Side-chain changes in a minibinder for a trypanosomatid dehydratase

The target is 4a-hydroxytetrahydrobiopterin dehydratase from Trypanosomatidae, and the sequence used may cover only one domain. Its site is a mostly helical surface, which a 64-residue minibinder meets with beta strands and loops. All structures and binding outcomes here are computed predictions, not laboratory measurements.

Target sequence: MRRTAPLCAPKALSAPAVTQALQSLPGWRVNGNNQNAIERDYVFADFTEAMRYMNMVAPVCEKMQHHPCWSNIYNRLHVQLTTHDAGNKVTQADVDLAKAMNAAHEAMRRH

Starting binder sequence: QSIEEAFYIDVERNGKEYIVLILEMEDGSYFVFAYDLDGNDLLSETYYNDESESAAEKLVEKVQ

The predicted pose of the binder on its target:
Amino acid sequence: MRRTAPLCAPKALSAPAVTQALQSLPGWRVNGNNQNAIERDYVFADFTEAMRYMNMVAPVCEKMQHHPCWSNIYNRLHVQLTTHDAGNKVTQADVDLAKAMNAAHEAMRRH
Amino acid sequence: QSIEEAFYIDVERNGKEYIVLILEMEDGSYFVFAYDLDGNDLLSETYYNDESESAAEKLVEKVQ
């Protein structure tokens, strides 16, 4: 479903709100002093496991219509979440996706 | 609408295991994603707008 774009654009969270949200998001941290993004680094056993994680997350991103900026080198995955329509600031959508990404990561840690 | 809580469960049916990722929304509805543990392939995604606690079991039944 395409999001209608009324005057209610995504709202950047205040710095205290981001700090509060991070208390329930283990592994995530702010990127920079001006709260532009939240980020997390993952290390997997190998490239196949990194790809499996991204494939588990992909349908969630599509359902939420919110997608990470991420980069993968072999077994490492760096994830940054920010909202372009909010001036590249952290919004509730970024926090929500981080929650889902943490749950997906826990699901994969079956070993 | 925002996510209140995200978590997963393991479900076993007919000797086969599935991973079910659950997004509980702030209005009490759920988005549920079921994956085949063998290949980690997405098998289904379902939205539940009732307060049934058996949403994950219903989703696994549809997979078989």

The site includes one helical stretch of the target from R52 to M64 and another from Q92 to R110. Each design makes one mutation in the current lead and is compared with it, beginning with the starting binder.

Design 1. The predicted effect of F31L on binding is neutral. Binder F31, on the third strand, rests against target K63, and leucine does the same. Lysine has a hydrocarbon stem below its charged tip, and an aliphatic partner appears to suit it as well as a ring. The current lead stays.

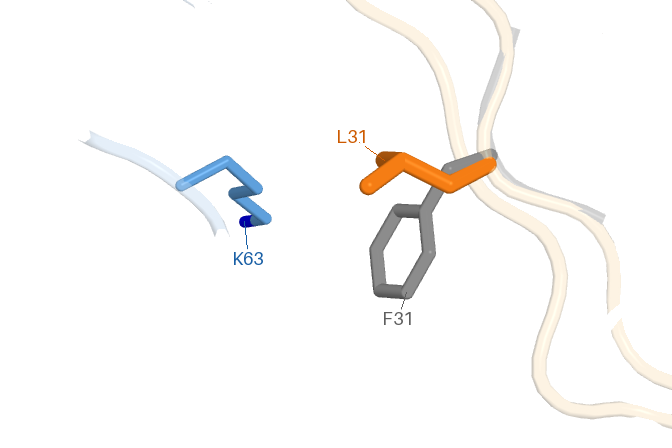
F31L beside target K63, with the old side chain in gray, the new one in orange and target residues in blue. In every panel, a dashed line is a polar contact in that particular model; only those that persist from model to model count as bonds in the text.

Design 2. If Y8K is made, the binder is predicted to bind far worse. Binder Y8, on the first strand, lies against target E106 and A107. With lysine there is no reliable bound structure, so new contacts cannot be read. A salt bridge to E106 might look attractive, but the mutation gives up a flat ring and puts positive charge near target R110, either of which could be costly. Y8 is kept.

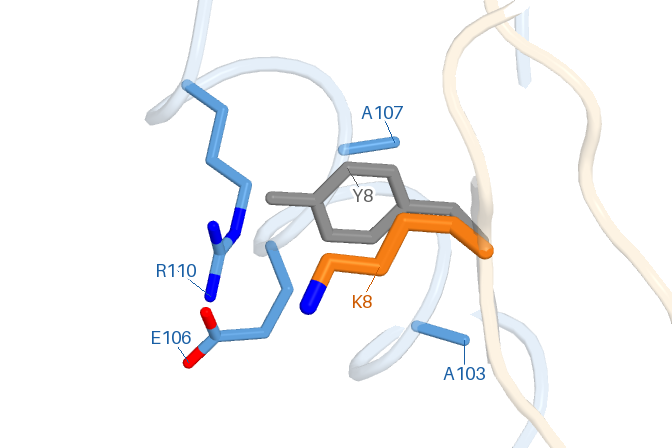
Y8K with target A103, E106, A107 and R110.

Design 3. In silico, A6P should lower affinity for the target. Binder A6, on the first strand, touches target K99, while proline also reaches A100 and A103. Other contacts shift in both directions, with binder L21 losing target A104 and binder L23 gaining target M64, for example. Proline has no backbone NH and fits poorly in most strand positions, which may outweigh the added packing. A6 stays.

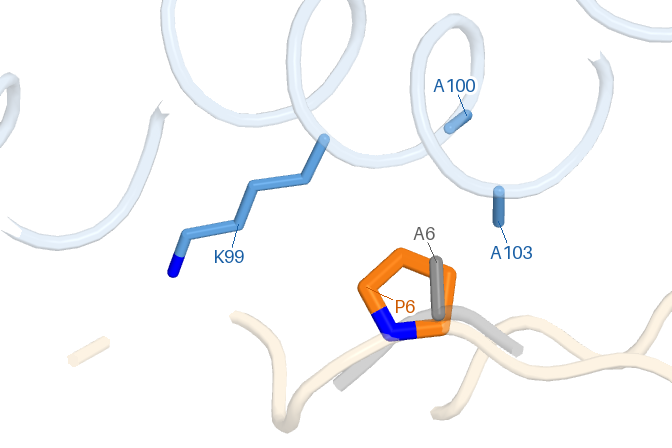
A6P with target K99, A100 and A103.

Design 4. For the F31Y variant, the modelled interface binds about as well as that of the current lead. Tyrosine keeps the contact with target K63, and its hydroxyl finds no hydrogen bond to the target. Binder I19 parts from target M56, and binder N40 loses its hydrogen bond to the backbone of target R52, at no evident cost. Position 31 seems tolerant, and F31 remains.

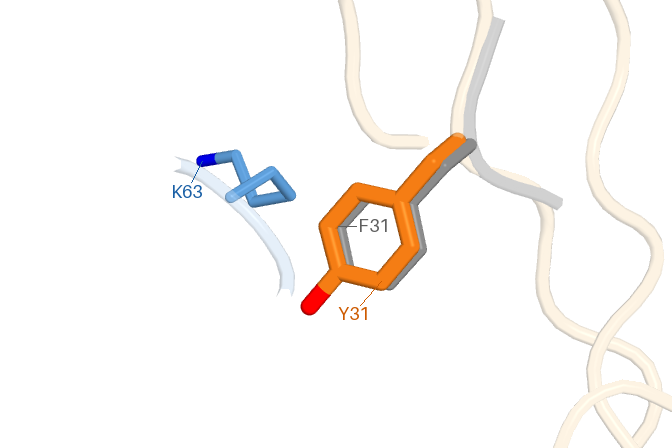
F31Y next to target K63.

Design 5. Against the target, the A6V form is predicted to perform on a par with the current lead. Like proline, valine extends the contact from target K99 to A100 and A103, and the shifts elsewhere are much the same. Valine suits a beta strand, which supports the inference that proline's problem is its backbone. The wider contact brings no clear gain, so alanine is retained.

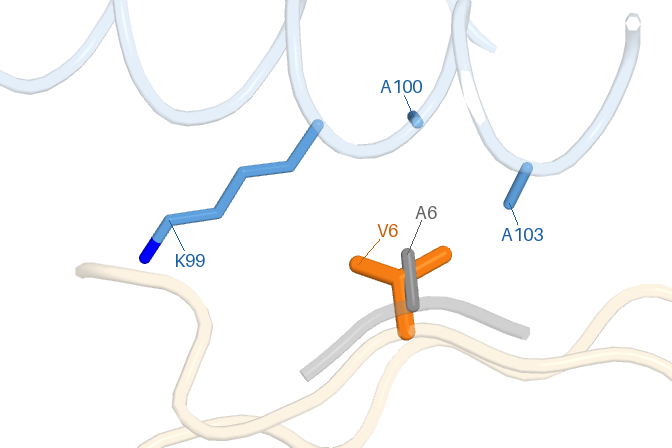
A6V with target K99, A100 and A103.

Design 6. Predicted affinity following L21Q turns out far lower. Binder L21, on the second strand, covers target A103 and A104, and the glutamine variant yields no dependable complex. These alanines offer a nonpolar surface with no side-chain partners for an amide. Burying glutamine there probably costs hydrogen bonds to water without replacing them. The current lead keeps L21.

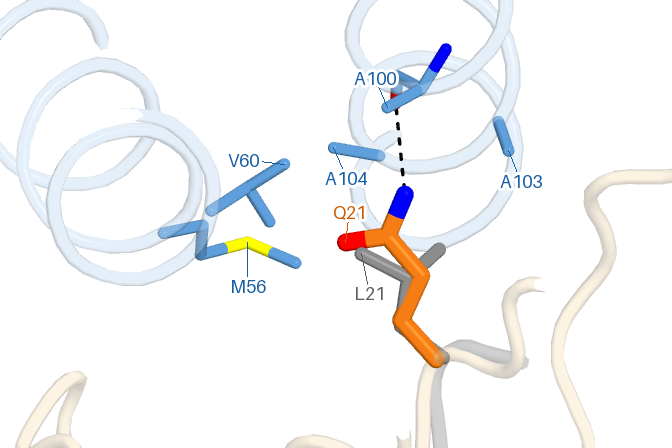
L21Q with target M56, V60, A100, A103 and A104.

Design 7. Y35P has an unfavorable effect on predicted binding. Binder Y35, on the third strand, lies on target M56 and hydrogen-bonds to its backbone. Proline still touches M56 but cannot make that bond. The binder's I19 and N40 contacts also go, while its T46 gains a hydrogen bond to target K63. Loss of the aromatic ring and distortion of the strand are both plausible causes. The mutation is dropped.

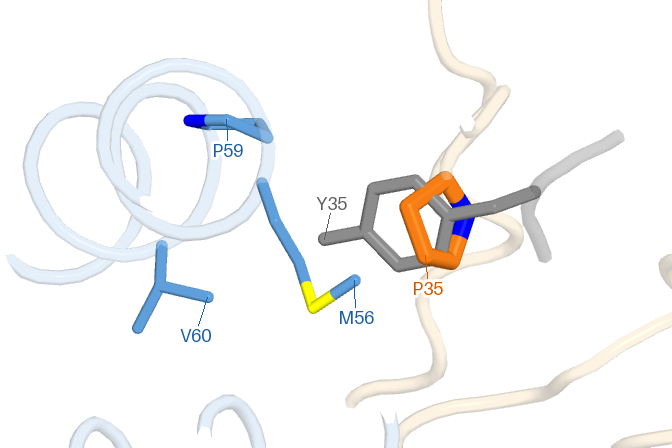
Y35P with target M56, P59 and V60.

Design 8. With Q1R, the binder is expected to bind about equally well. Glutamine at the binder's N-terminus only grazes target D96, and arginine comes no nearer to a real contact despite its opposite charge to the aspartate. Elsewhere, the backbone of binder D38 gains a hydrogen bond to target R52. A terminal residue is probably too mobile and exposed to hold a useful salt bridge. Q1 stays.

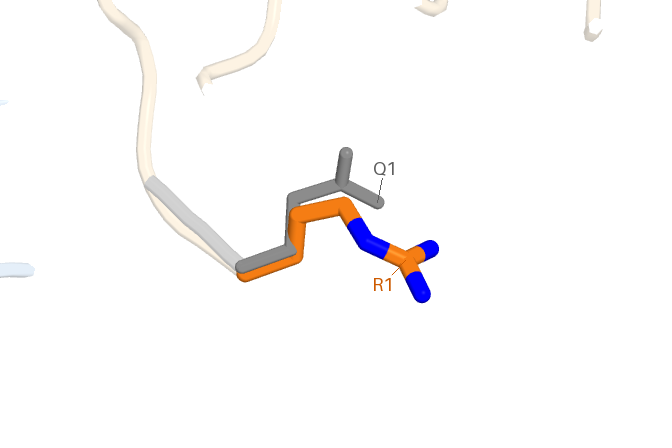
Q1R, with no target residue near enough to be drawn.

Design 9. By computation, Y35F should leave affinity about where it is. Removing the hydroxyl removes the hydrogen bond to the backbone of target M56, but the ring stays on M56 and also meets target P59. Binder N40 loses its bond to target R52. The ring therefore seems to matter more than the hydroxyl, and the missing bond alone is unlikely to explain the proline result. The current lead is unchanged.

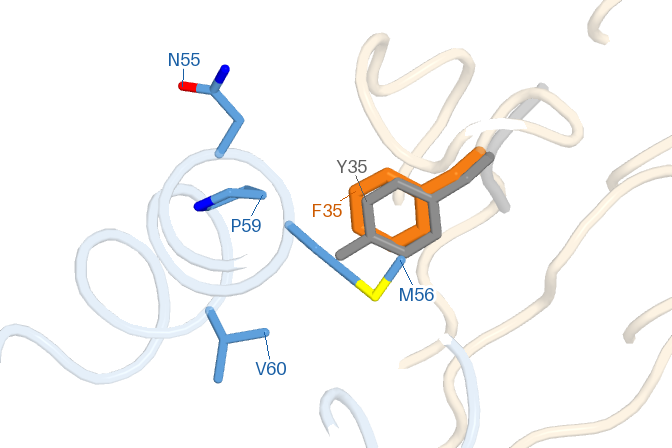
Y35F with target N55, M56, P59 and V60.

Design 10. For the Y35R variant, the interface is predicted to bind far worse. Arginine still touches target M56 but makes no bond to its backbone. Binder I19, N40 and L42 lose their contacts, and new hydrogen bonds from binder D38 and T46 do not compensate. The likely trouble is a flexible, charged side chain on a nonpolar patch, perhaps aggravated by repulsion from nearby target R52. Y35 is kept.

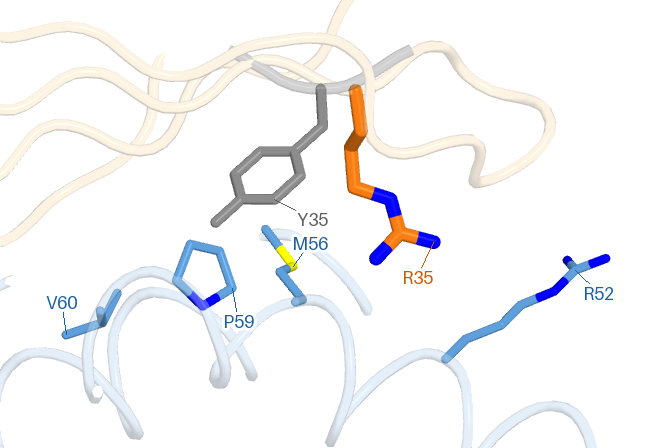
Y35R with target R52, M56, P59 and V60.

Design 11. Against the target, the A6D form performs far worse than the current lead in the prediction. Alanine sits against target K99, whereas aspartate gives no credible bound arrangement. Although lysine could pair with an acid, the proline and valine variants show that this side chain also faces target A100 and A103. A short carboxylate would probably be buried there, away from the lysine's charged tip. The mutation is not carried forward.

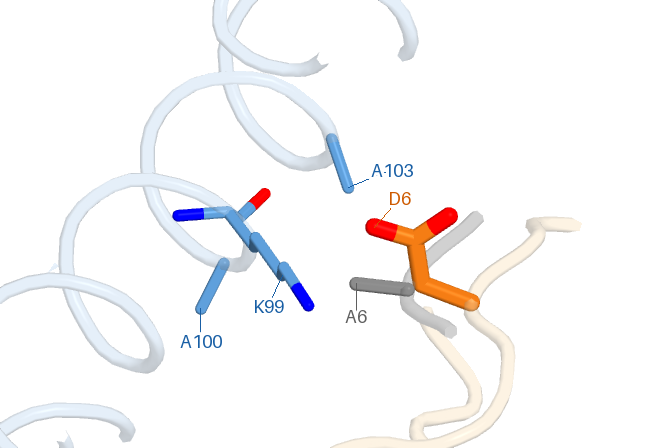
A6D with target K99, A100 and A103.

Design 12. Computed affinity following E45V is essentially unchanged. Binder E45, on the fourth strand, only brushes target P59 and K63, and valine keeps just a faint contact with K63. The bond from binder N40 to target R52 disappears too. The glutamate apparently supplies no important charge pairing, as might be expected at the rim of an interface. E45 remains.

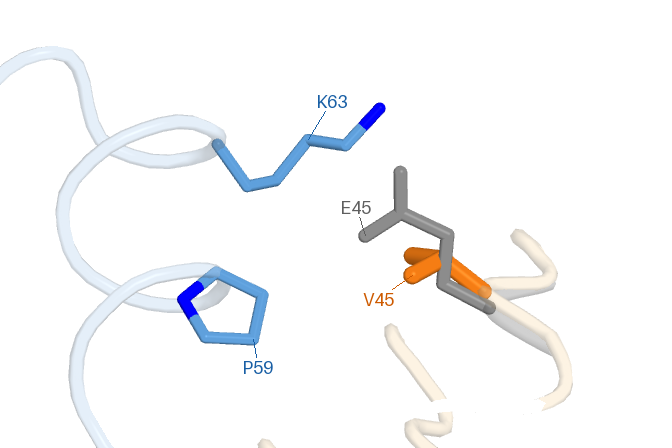
E45V with target P59 and K63.

Design 13. The effect of F33D on modelled binding is unfavorable. Binder F33, on the third strand, spans target P59, V60 and K63, while aspartate hardly reaches P59 and does not pair with K63. Binder I19, N40 and L42 lose their contacts, and T46 gains its bond to K63. The small acid presumably leaves uncovered a hydrophobic patch that the ring fills. The current lead keeps F33.

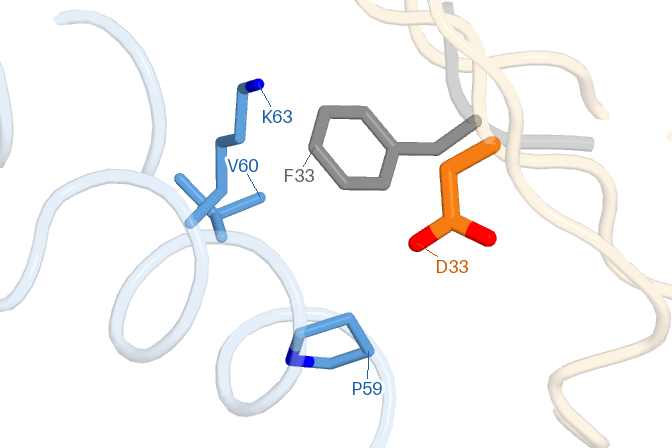
F33D with target P59, V60 and K63.

Design 14. If Y35E is made, the binder is predicted to bind worse. Glutamate stays in touch with target M56 without the backbone hydrogen bond, and the binder's I19, N40 and L42 contacts are lost with nothing gained. Both charges now fall short here, the positive one by more, while phenylalanine holds level. That pattern suggests a preference for an uncharged ring. Y35 stays.

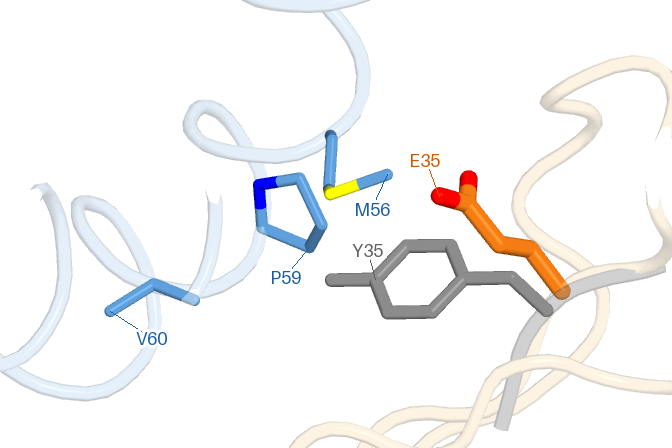
Y35E with target M56, P59 and V60.

Design 15. In silico, Y8H should raise affinity by a large margin. Where tyrosine lies on target E106 and A107, histidine lies on A107 and R110. Binder I3 adds packing on target K99, binder Y35 reaches target P59, and binder D38 bonds to target R52. A compact, mostly neutral ring may seat the binder better than either tyrosine or lysine, though the contacts do not explain so large a gain. The earlier contacts of binder I19, N40 and L42 are lost here too, so their loss alone is a poor explanation for the weaker designs. Y8H becomes the current lead.

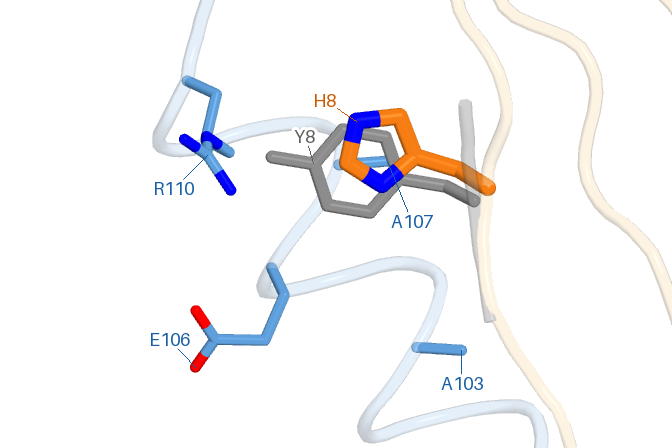
Y8H with target A103, E106, A107 and R110.

Design 16. For the L21A variant, which also carries H8, predicted binding is far worse. Leucine's packing on target A103 and A104 gives way to a model with no trustworthy placement of the binder. Alanine is nonpolar but probably too short to fill the space over such small target residues. Together with glutamine, it suggests that this position needs both bulk and hydrophobicity. L21 is retained.

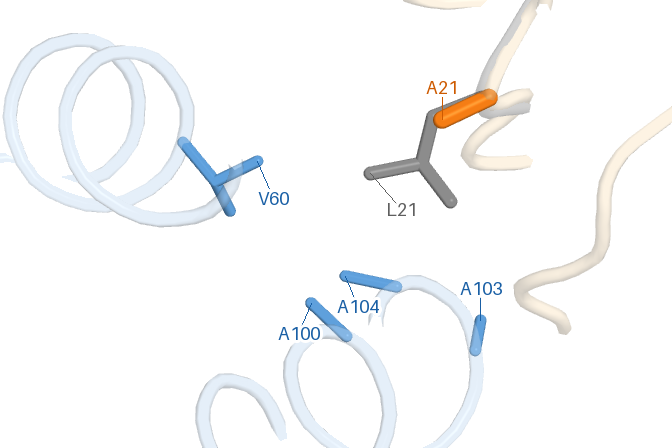
L21A with target V60, A100, A103 and A104.

Design 17. Against the target, the D41Y form is predicted to perform better than the current lead. Binder D41, in the loop before the fourth strand, touches target P59, and tyrosine keeps that partner with no contact changes elsewhere. The gain probably lies in the quality of the contact, since aromatic rings stack well on proline and a carboxylate offers it little. D41Y joins Y8H in the current lead.

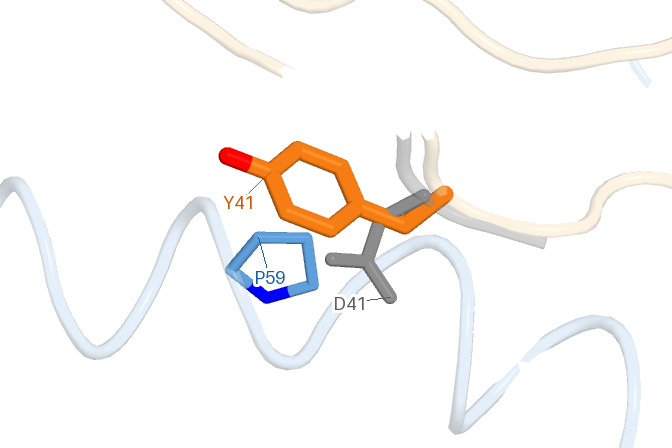
D41Y beside target P59.

Design 18. Predicted affinity following I3V is about the same. Binder I3, in the N-terminal loop, touches target M64, D96 and K99, and its backbone hydrogen-bonds to D96 and K99. Valine keeps all of this except M64, which binder L23 picks up. The backbone bonds do not need the extra carbon, and L23 may make up for the lost packing. I3 stays.

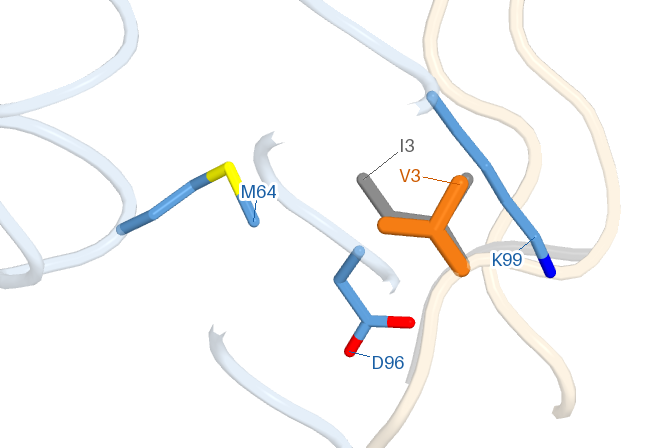
I3V with target M64, D96 and K99.

Design 19. I19W is unfavorable for predicted binding. In the current lead, binder I19 on the second strand touches target H111. Tryptophan keeps that contact and adds target M56 and M108, but binder Y35 loses target P59 and binder L37 loses H111. The bulky ring may wedge its neighbors away from the surface, so reaching more target residues need not improve the fit. I19 is kept.

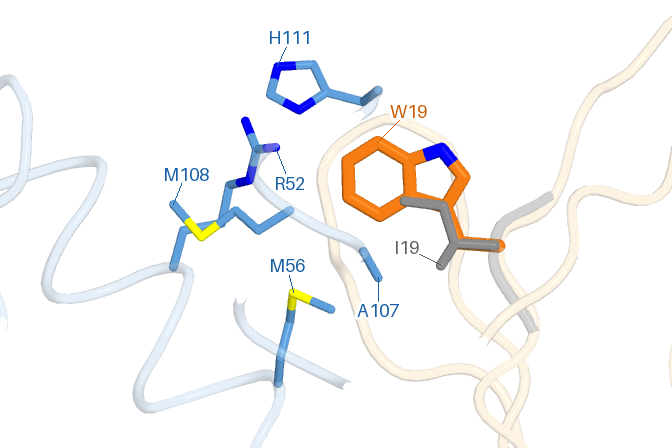
I19W with target R52, M56, A107, M108 and H111.

The best design overall is design 17, which carries Y8H and D41Y. It is predicted to bind far better than the starting binder, and its interface is modelled with confidence.

Final binder sequence: QSIEEAFHIDVERNGKEYIVLILEMEDGSYFVFAYDLDGNYLLSETYYNDESESAAEKLVEKVQ

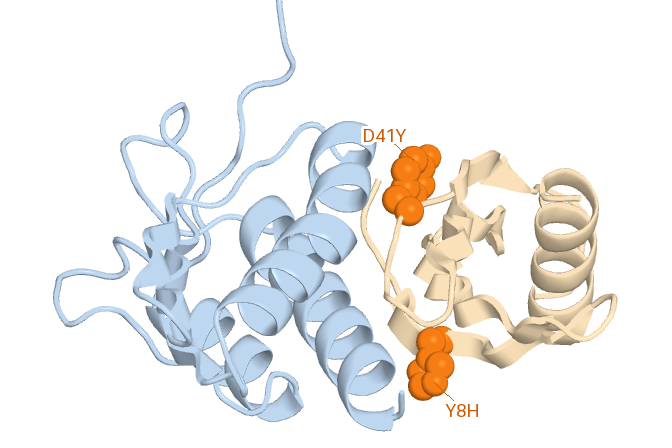
The final complex, with the target in pale blue, the binder in pale orange and the side chains changed by Y8H and D41Y as orange spheres.

The predictions favor a binder that covers the target's nonpolar helical surface with well-sized, uncharged side chains. Over target A103 and A104, binder position 21 needs a substantial hydrophobe such as leucine. Along target M56, P59 and V60, rings are favored: phenylalanine at binder position 33, tyrosine or phenylalanine at 35, and tyrosine at 41. Beside target A107, histidine is the best residue tried at binder position 8, although its contact with R110 does not persist in the final model. Position 6, facing target K99, accepts alanine or valine.

Around this core, the final model has hydrogen bonds from the backbone of binder I3 to target D96 and K99, from binder D10 to target H111, from the backbone of binder D38 to target R52, and from binder T46 to target K63. Their individual worth is untested. Binder positions 1, 3, 31 and 45 tolerate the substitutions tried, without a predicted gain.

The predictions argue against the charged residues tried at binder positions 6, 8, 33 and 35, even where an opposite charge lies nearby on the target. They also disfavor proline at strand positions 6 and 35, a small or polar residue at 21, and the bulk of tryptophan at 19.